# Shaping a minibinder against ribosomal silencing factor RsfS

Target, bacterial RsfS: MKKNLQDIVISALEEVKAQDIVSIDVKDITDVMDTMVVASGNSNRQVKSLANNVVVEAKAAGYSLLGVEGEDSGEWVLVDFGDVITHIMLPATRVFYDLEKLWSMRPDDPHSQSEYTSADDTDFADIGD

Starting binder, 70 residues: RERIRRRVRRLEAAVERYDNPEARLLIWLLRQILEPIDKDPDEPKDSPLEVAVALVRLMFRRMLAKIAAQ

Co-folded model of the target and the binder:
């Protein structure tokens, strides 16, 4: 029986005593992930430790790490396990970017009539940065 | 700071080639990143900005992968 990835991430954050852990279901907002988890650490060091424990525990449970961003700084570390993306942030950084609010403030859709999500001739751009 | 601004605008230009709900969400997110940079070029800090850009870039890559799989 395979543990739920979201539950693993939350438990790993709790082990390192993350503050204000929030899970946000984003399936209705975006097609490319299911859950955003947001948590705070009190210092750059704790933020890094939280991120490391999430990586260790989710990999131990059989999930593939797709990427980590911001680990060197420890101000905001993004841990990408695919369906669940975890954001571990200093409190001040979390307030400034306010990820929870961002998803609720989508613009109205004034251009819905020009929906060109055509599959016929997708000009496939493998955008390398 | 101009390096990050260039990356955001390049990503925005790439996303603008698509007209679907996910692409519109990505444009919205990129504009939220650009707005603070334009108002106060010394704020916010570089590392959080790069993480924000990386989030949008990973979402865009997944959007492209889903289109390719159709």
């Amino acid at each position: 029986m395979k543990k739920n990835l979201q539950d693993i991430v939350i438990s790993a954050l709790e082990e390192v005593k993350a503050q204000d852990i929030v899970s946000i279901d984003v399936k209705d907002i975006t097609d490319v992930m299911d859950t955003m988890v947001v948590a705070s650490g009190n210092s750059n060091r704790q933020v890094k430790s939280l991120a490391n424990n999430v990586v260790v525990e989710a990999k131990a449970a059989g999930y593939s790490l797709l990427g980590v961003e911001g680990e060197d700084s420890g101000e905001w570390v993004l841990v990408d396990f695919g369906d669940v993306i975890t954001h571990i942030m200093l409190p001040a950084t979390r307030v400034f970017y306010d990820l929870e609010k961002l998803w609720s403030m989508r613009p109205d859709d004034p251009h819905s009539q020009s929906e060109y999500t055509s599959a016929d001739d997708t000009d496939f751009a493998d955008i390398g940065d | 700071r101009e390096r990050i601004r260039r990356r955001v605008r390049r990503l925005e230009a790439a996303v603008e080639r698509y007209d679907n709900p996910e692409a519109r969400l990505l444009i919205w997110l990129l504009r939220q990143i650009l707005e603070p940079i334009d108002k106060d070029p010394d704020e916010p800090k570089d590392s959080p900005l790069e993480v924000a850009v990386a989030l949008v870039r990973l979402m865009f890559r997944r959007m492209l992968a889903k289109i390719a799989a159709q």

The binder's third helix lies across target strand residues Trp76, Leu78, Ile85 and His87. Its second helix runs from the target loop around Thr30 toward helical Leu102 and Phe96.

All structures and binding outcomes here are computed, not measured. Every mutation is in the binder, and each mutant is compared with its parent, the best design so far.

## Mutant 1

How would tyrosine 18 to arginine, leucine 29 to isoleucine and arginine 62 to asparagine change engagement with the target?

Result: Predicted engagement weakens greatly. No reliable pose emerges. The parent's Arg62 forms a salt bridge with target Asp80 and hydrogen-bonds to the target backbone at Val32 and Gly82. Short, neutral asparagine probably cannot replace it, though the other mutations may contribute.

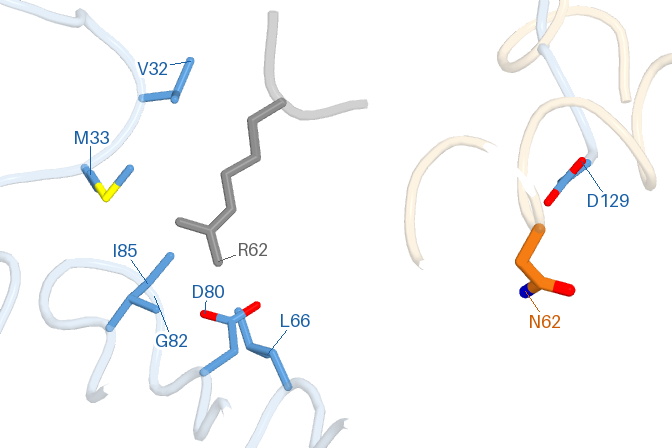
Arginine 62 to asparagine on the parent's pose, with the old side chain gray, the new orange and target residues, including Val32, Asp80 and Gly82, blue. These views use one predicted model apiece and draw its polar contacts as dashes; only those that persist from model to model count as bonds in the text.

## Mutant 2

Is binding worse or better with proline 21 to isoleucine and glutamate 22 to phenylalanine?

Result: Much worse, as predicted here. Binder Ile21 reaches target Ile29, but position 22 loses its hydrogen bonds to target Thr30 and the Asp31 backbone, and the binder moves. Phenylalanine's ring cannot form those bonds, a plausible cause.

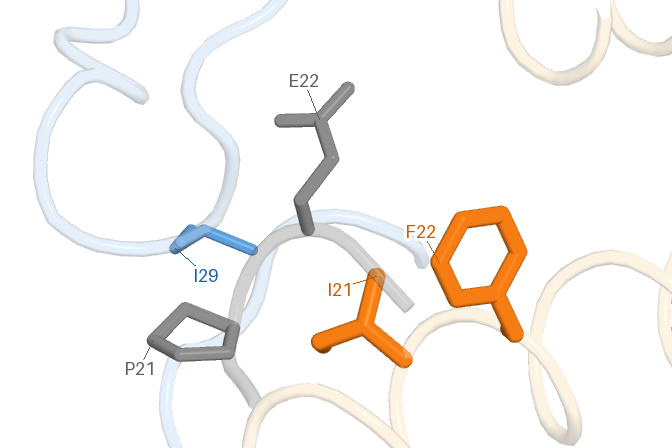
Proline 21 to isoleucine and glutamate 22 to phenylalanine, with target Ile29.

## Mutant 3

Do proline 44 to alanine, leucine 55 to tyrosine and arginine 61 to isoleucine improve on the parent?

Result: No, predicted binding takes a step backward. Binder Tyr55 keeps target Leu78 and His87 and adds Met33, Met36 and Ile85 in an altered pose. Burying its hydroxyl may be costly. Binder Ala44 also loses target Tyr97, while position 61 gives up only a faint contact.

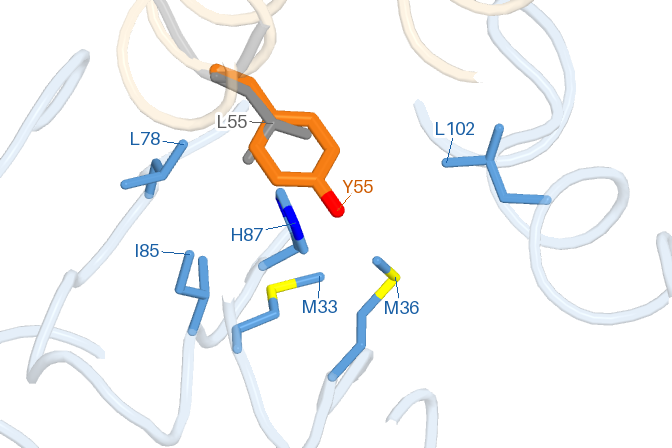
Leucine 55 to tyrosine, with target Met33, Met36, Leu78, Ile85 and His87.

## Mutant 4

Claim: with aspartate 19 to glutamate and leucine 29 to valine, mutant and parent bind about equally. True or false?

Result: True, predicted binding is about equal. Position 19 lets go of target Glu115 and Tyr116, while binder Val29, still hydrophobic, keeps target Leu102 and adds Trp103. These changes may be minor or may cancel.

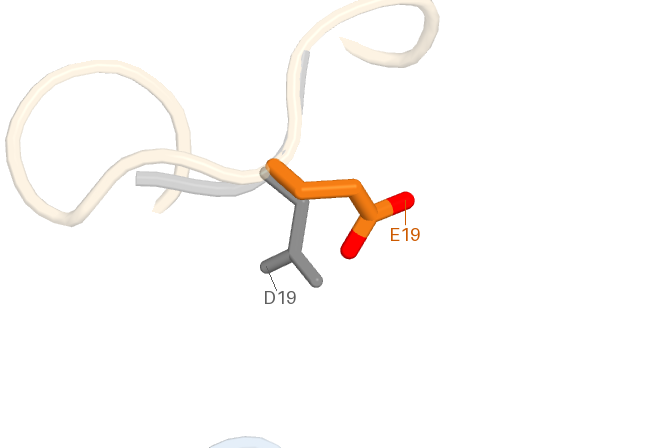
Aspartate 19 to glutamate, with no target residue near enough to draw.

## Mutant 5

How would valine 51 to methionine and alanine 52 to leucine change engagement?

Result: Modelled engagement weakens sharply. Both positions keep their partners, including target Trp76, with position 51 adding target Gly70 and position 52 adding target Tyr97. The contacts do not explain the drop, although enlarging two neighbours together may crowd the target's sheet.

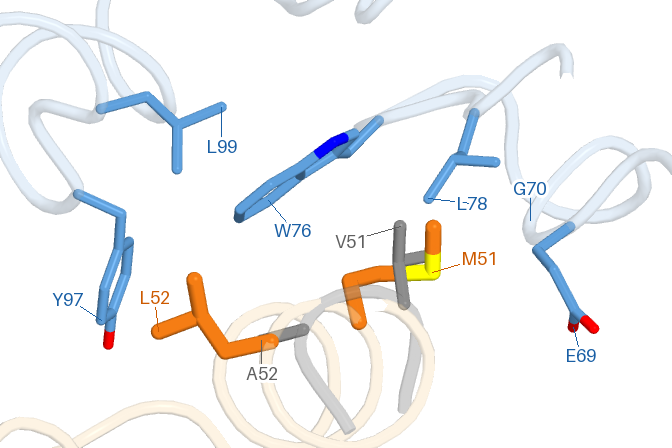
Valine 51 to methionine and alanine 52 to leucine, with target Glu69, Gly70, Trp76, Leu78 and Tyr97.

## Mutant 6

Is binding worse or better with asparagine 20 to aspartate and tryptophan 28 to phenylalanine?

Result: Neither; predicted binding is essentially unchanged. Binder Phe28 keeps target Met105 but loses Pro107, so a smaller aromatic ring seems sufficient. Position 20 has no lasting contact either way.

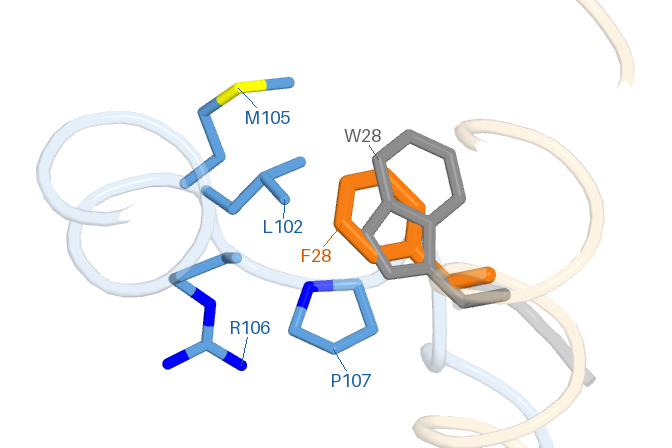
Tryptophan 28 to phenylalanine, with target Leu102, Met105, Arg106 and Pro107.

## Mutant 7

Is the mutant with tyrosine 18 to arginine and leucine 25 to histidine an improvement?

Result: No, it is expected to bind worse. The parent's Leu25 nestles among target Ile29, Thr30 and Trp103, whereas histidine meets target Pro107 as the binder repositions. Position 18 stays off the interface, so lost hydrophobic packing at 25 is the likelier cause.

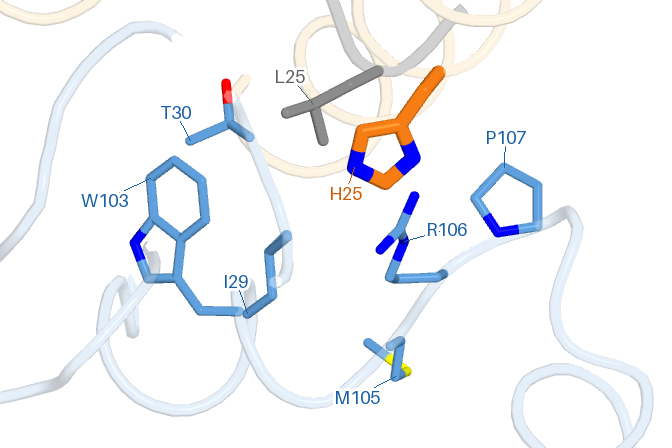
Leucine 25 to histidine, with target Ile29, Thr30, Trp103 and Pro107.

## Mutant 8

Claim: proline 36 to leucine and lysine 45 to proline leave binding about equal to the parent's. True or false?

Result: True, according to the prediction. Binder Leu36 touches target Tyr97 as well as Phe96, and binder Pro45 rests on target Glu75, which lysine only grazes. The added packing brings no evident gain.

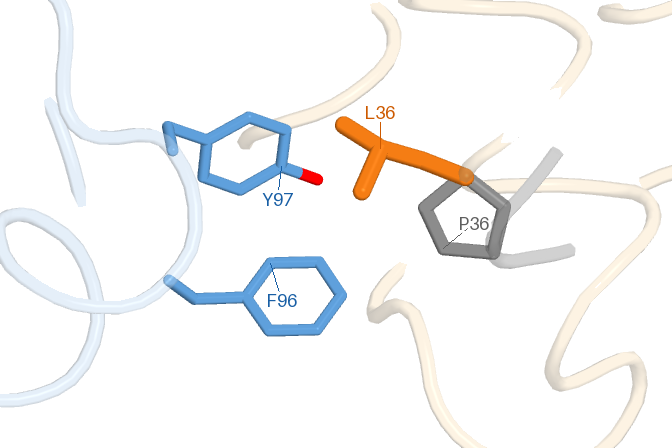
Proline 36 to leucine, with target Phe96 and Tyr97.

## Mutant 9

How would arginine 17 to asparagine and leucine 55 to valine change engagement?

Result: They weaken predicted engagement. Binder Val55 keeps target Leu78 but loses His87, and the pose changes. Position 17 has no stable contact before or after, suggesting that valine is too short for this spot on the sheet.

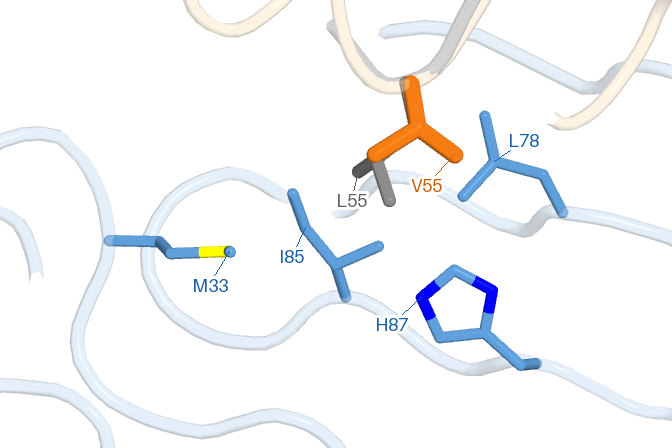
Leucine 55 to valine, with target Met33, Leu78, Ile85 and His87.

## Mutant 10

Is binding worse or better with alanine 14 to serine and aspartate 19 to asparagine?

Result: Neither; computed binding stays about level. Position 14 remains out of contact. Position 19 again loses target Glu115 and Tyr116, including a backbone hydrogen bond, so those contacts appear dispensable.

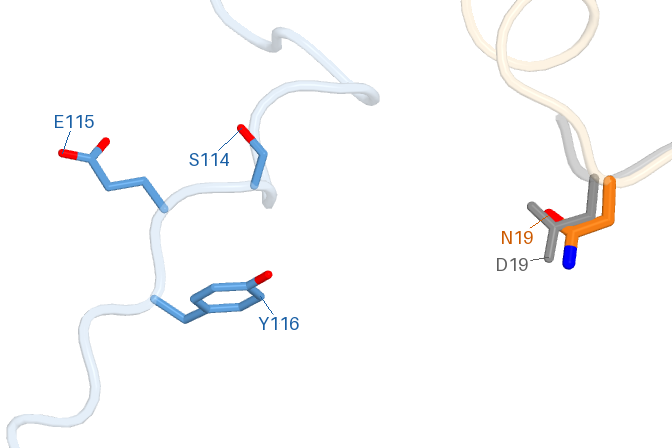
Aspartate 19 to asparagine, with target Ser114, Glu115 and Tyr116.

## Mutant 11

Do aspartate 19 to methionine, lysine 45 to glutamine and arginine 62 to phenylalanine improve on the parent?

Result: No, they are a large predicted step backward. The binder cannot be placed with confidence. Positions 19 and 45 tolerate other substitutions, so suspicion falls on position 62, where phenylalanine cannot supply arginine's charge or hydrogen bonds.

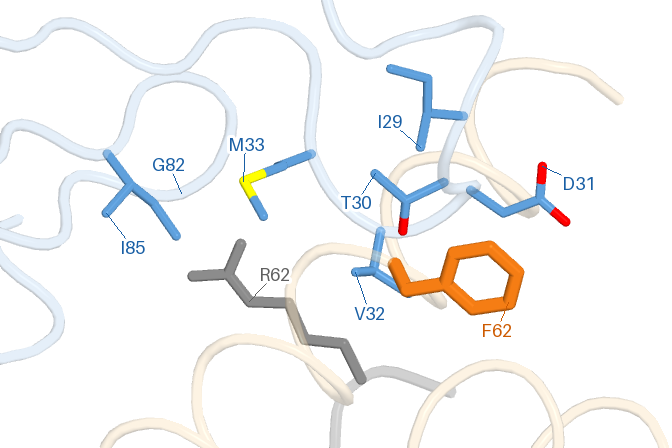
Arginine 62 to phenylalanine on the parent's pose, with target Val32, Met33, Gly82 and Ile85.

## Mutant 12

Claim: with isoleucine 33 to leucine and proline 36 to lysine, mutant and parent bind about equally. True or false?

Result: False; the mutant is predicted to bind better. Where proline only touches target Phe96, binder Lys36 also hydrogen-bonds to that residue's backbone and contacts target Tyr97. Binder Leu33 newly brushes the same tyrosine. Either mutation could help, and both are carried forward in the new parent.

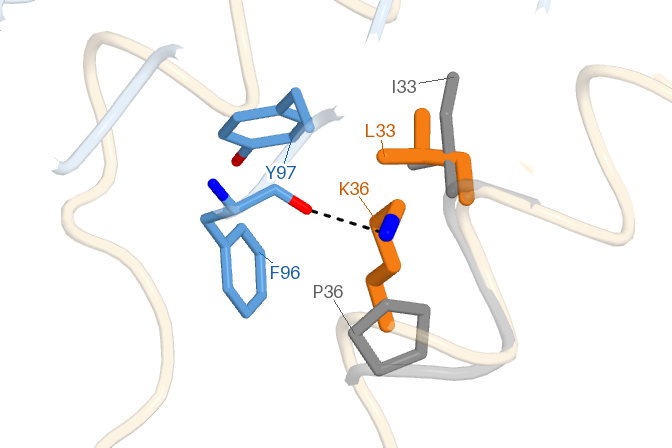
Isoleucine 33 to leucine and proline 36 to lysine, with target Phe96 and Tyr97.

## Mutant 13

How would glutamate 22 to leucine, leucine 55 to isoleucine and methionine 59 to lysine change engagement?

Result: Predicted engagement is far weaker. There is no dependable pose. The parent's Met59 sits against target Val32, Met33 and Trp103, probably a poor home for lysine's charge. Removing the hydrogen-bonding group at 22 and reshaping 55 may also hurt.

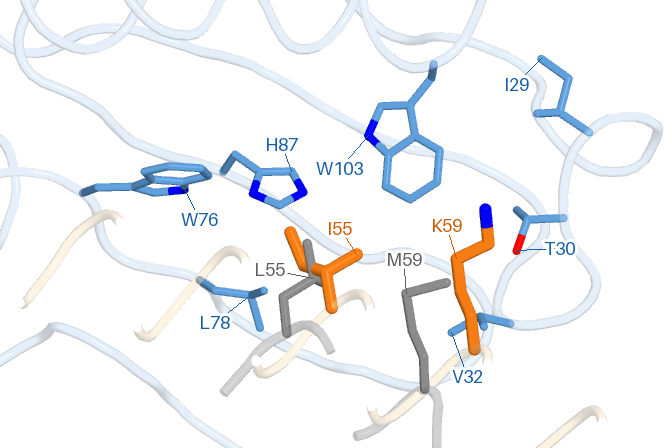
Methionine 59 to lysine and leucine 55 to isoleucine, with target Val32, Leu78, His87 and Trp103.

## Mutant 14

Is binding worse or better with leucine 29 to glutamine and leucine 58 to methionine?

Result: Predicted binding is much worse. Binder Gln29 adds a hydrogen bond to target Leu102's backbone, and binder Met58 adds target Asp80. However, the binder shifts, and positions 22 and 25 lose contacts with target Ile29, Asp31 and Val32. Loosening that loop may outweigh the local gains.

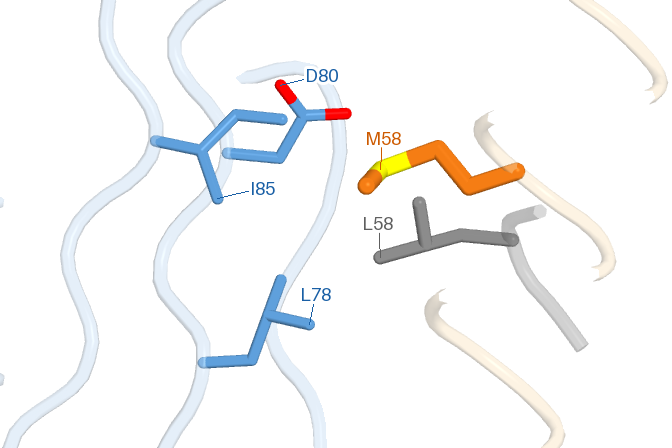
Leucine 58 to methionine, with target Leu78, Asp80 and Ile85.

## Mutant 15

Do aspartate 40 to histidine, proline 44 to alanine and alanine 52 to methionine improve on the parent?

Result: Yes, predicted binding improves. Positions 40 and 44 still touch target Phe96, now joined by binder Glu43, and position 52 still meets target Trp76. Flexible methionine may cover that ring better, but such similar contacts leave the cause unclear. All three mutations pass into the new parent.

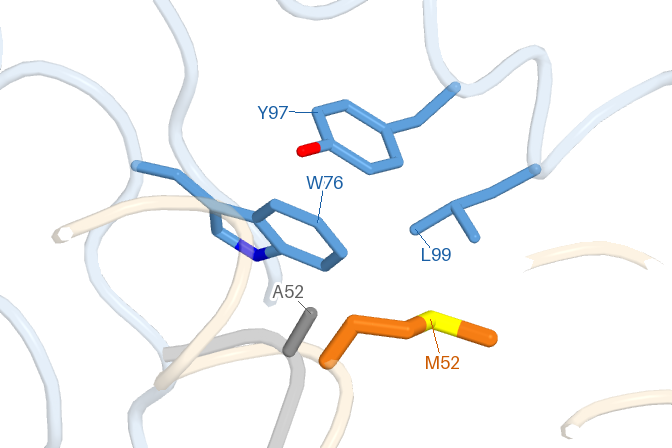
Alanine 52 to methionine, with target Trp76, Tyr97 and Leu99.

## Mutant 16

Claim: glutamine 32 to leucine and lysine 36 to valine leave binding about equal to the parent's. True or false?

Result: True, the two are predicted to bind similarly. Binder Val36 keeps target Phe96, trades target Tyr97 for Phe124 and lacks lysine's hydrogen bond, which therefore seems inessential. Position 32 still only skims target Leu102.

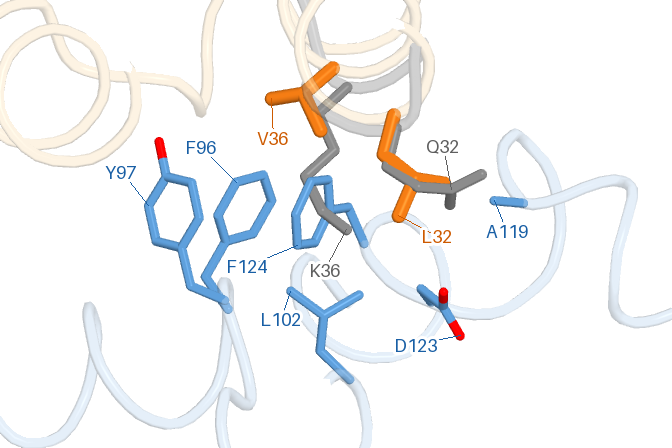
Lysine 36 to valine and glutamine 32 to leucine, with target Phe96, Tyr97, Leu102 and Phe124.

## Mutant 17

How would lysine 45 to threonine, serine 47 to alanine and leucine 55 to phenylalanine change engagement?

Result: They leave modelled engagement about unchanged. Binder Phe55 adds target Met33, Met36, Ile85 and Trp103 to leucine's partners. Binder Thr45 hydrogen-bonds to target Glu75, while position 47 stays marginal. The ring appears to fit, but more contacts need not mean a better design.

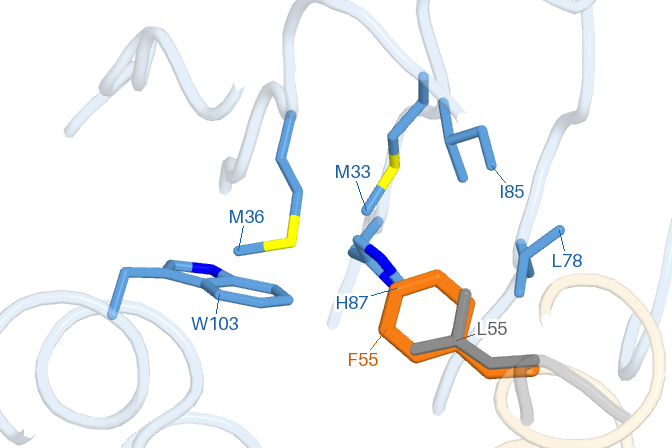
Leucine 55 to phenylalanine, with target Met33, Met36, Leu78, Ile85, His87 and Trp103.

## Mutant 18

Is binding worse or better with leucine 29 to glutamine, proline 48 to glycine and leucine 55 to phenylalanine?

Result: Far worse, by prediction. Binder Gly48 hydrogen-bonds to target Glu75 but gives up proline's packing against target Glu75, Thr93 and Tyr97. Binder Gln29 gains hydrogen bonds, yet the pose again moves, shedding contacts with target Thr30 and Val32. Since mutant 17 tolerates phenylalanine at 55, positions 29 and 48 are the likelier causes.

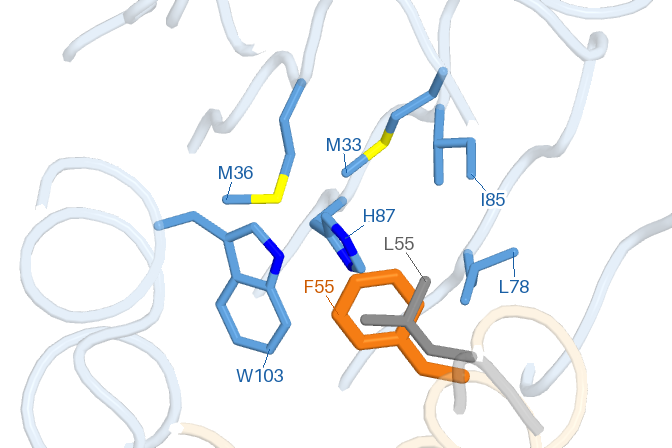
Leucine 55 to phenylalanine, with target Leu78, Ile85, His87 and Trp103.

## Which design comes out best?

Mutant 15 does, with a confidently modelled interface and far better predicted binding than the start. It carries isoleucine 33 to leucine, proline 36 to lysine, aspartate 40 to histidine, proline 44 to alanine and alanine 52 to methionine.

Final binder: RERIRRRVRRLEAAVERYDNPEARLLIWLLRQLLEKIDKHPDEAKDSPLEVMVALVRLMFRRMLAKIAAQ

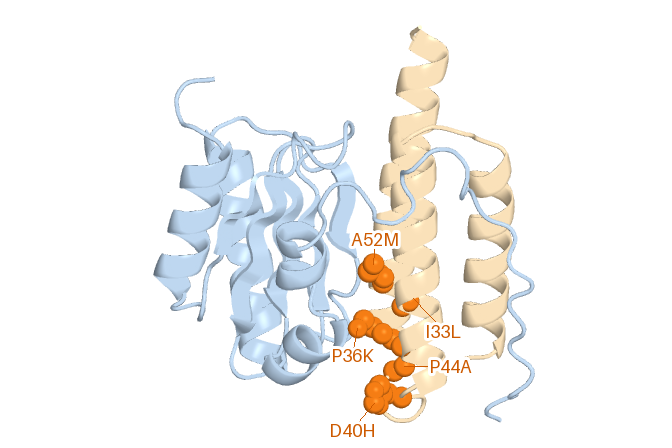
The final complex, with the target pale blue, the binder pale orange and side chains that differ from the start as orange spheres.

## What does RsfS want from a binder?

The predictions favor a hydrophobic third helix, with binder Val51, Met52, Leu55 and Leu58 on the target's sheet, flanked by binder Pro48 and Met59. Position 55 accepts leucine or phenylalanine, whereas mutants carrying valine or tyrosine fare worse. Hydrophobic residues at 25 and 29 suit the patch around target Leu102 and Trp103.

They also favor keeping two polar anchors: binder Glu22 at target Thr30, and binder Arg62 at target Asp80 and the nearby backbone. Both improvements add contacts around target Phe96, though neither isolates one mutation.

As far as grouped mutations can show, the predictions disfavor replacing those anchors, putting polar side chains at 25, 29 or 59, and enlarging 51 and 52 together. Every mutant that shifts the pose is predicted to bind worse, even when it gains contacts.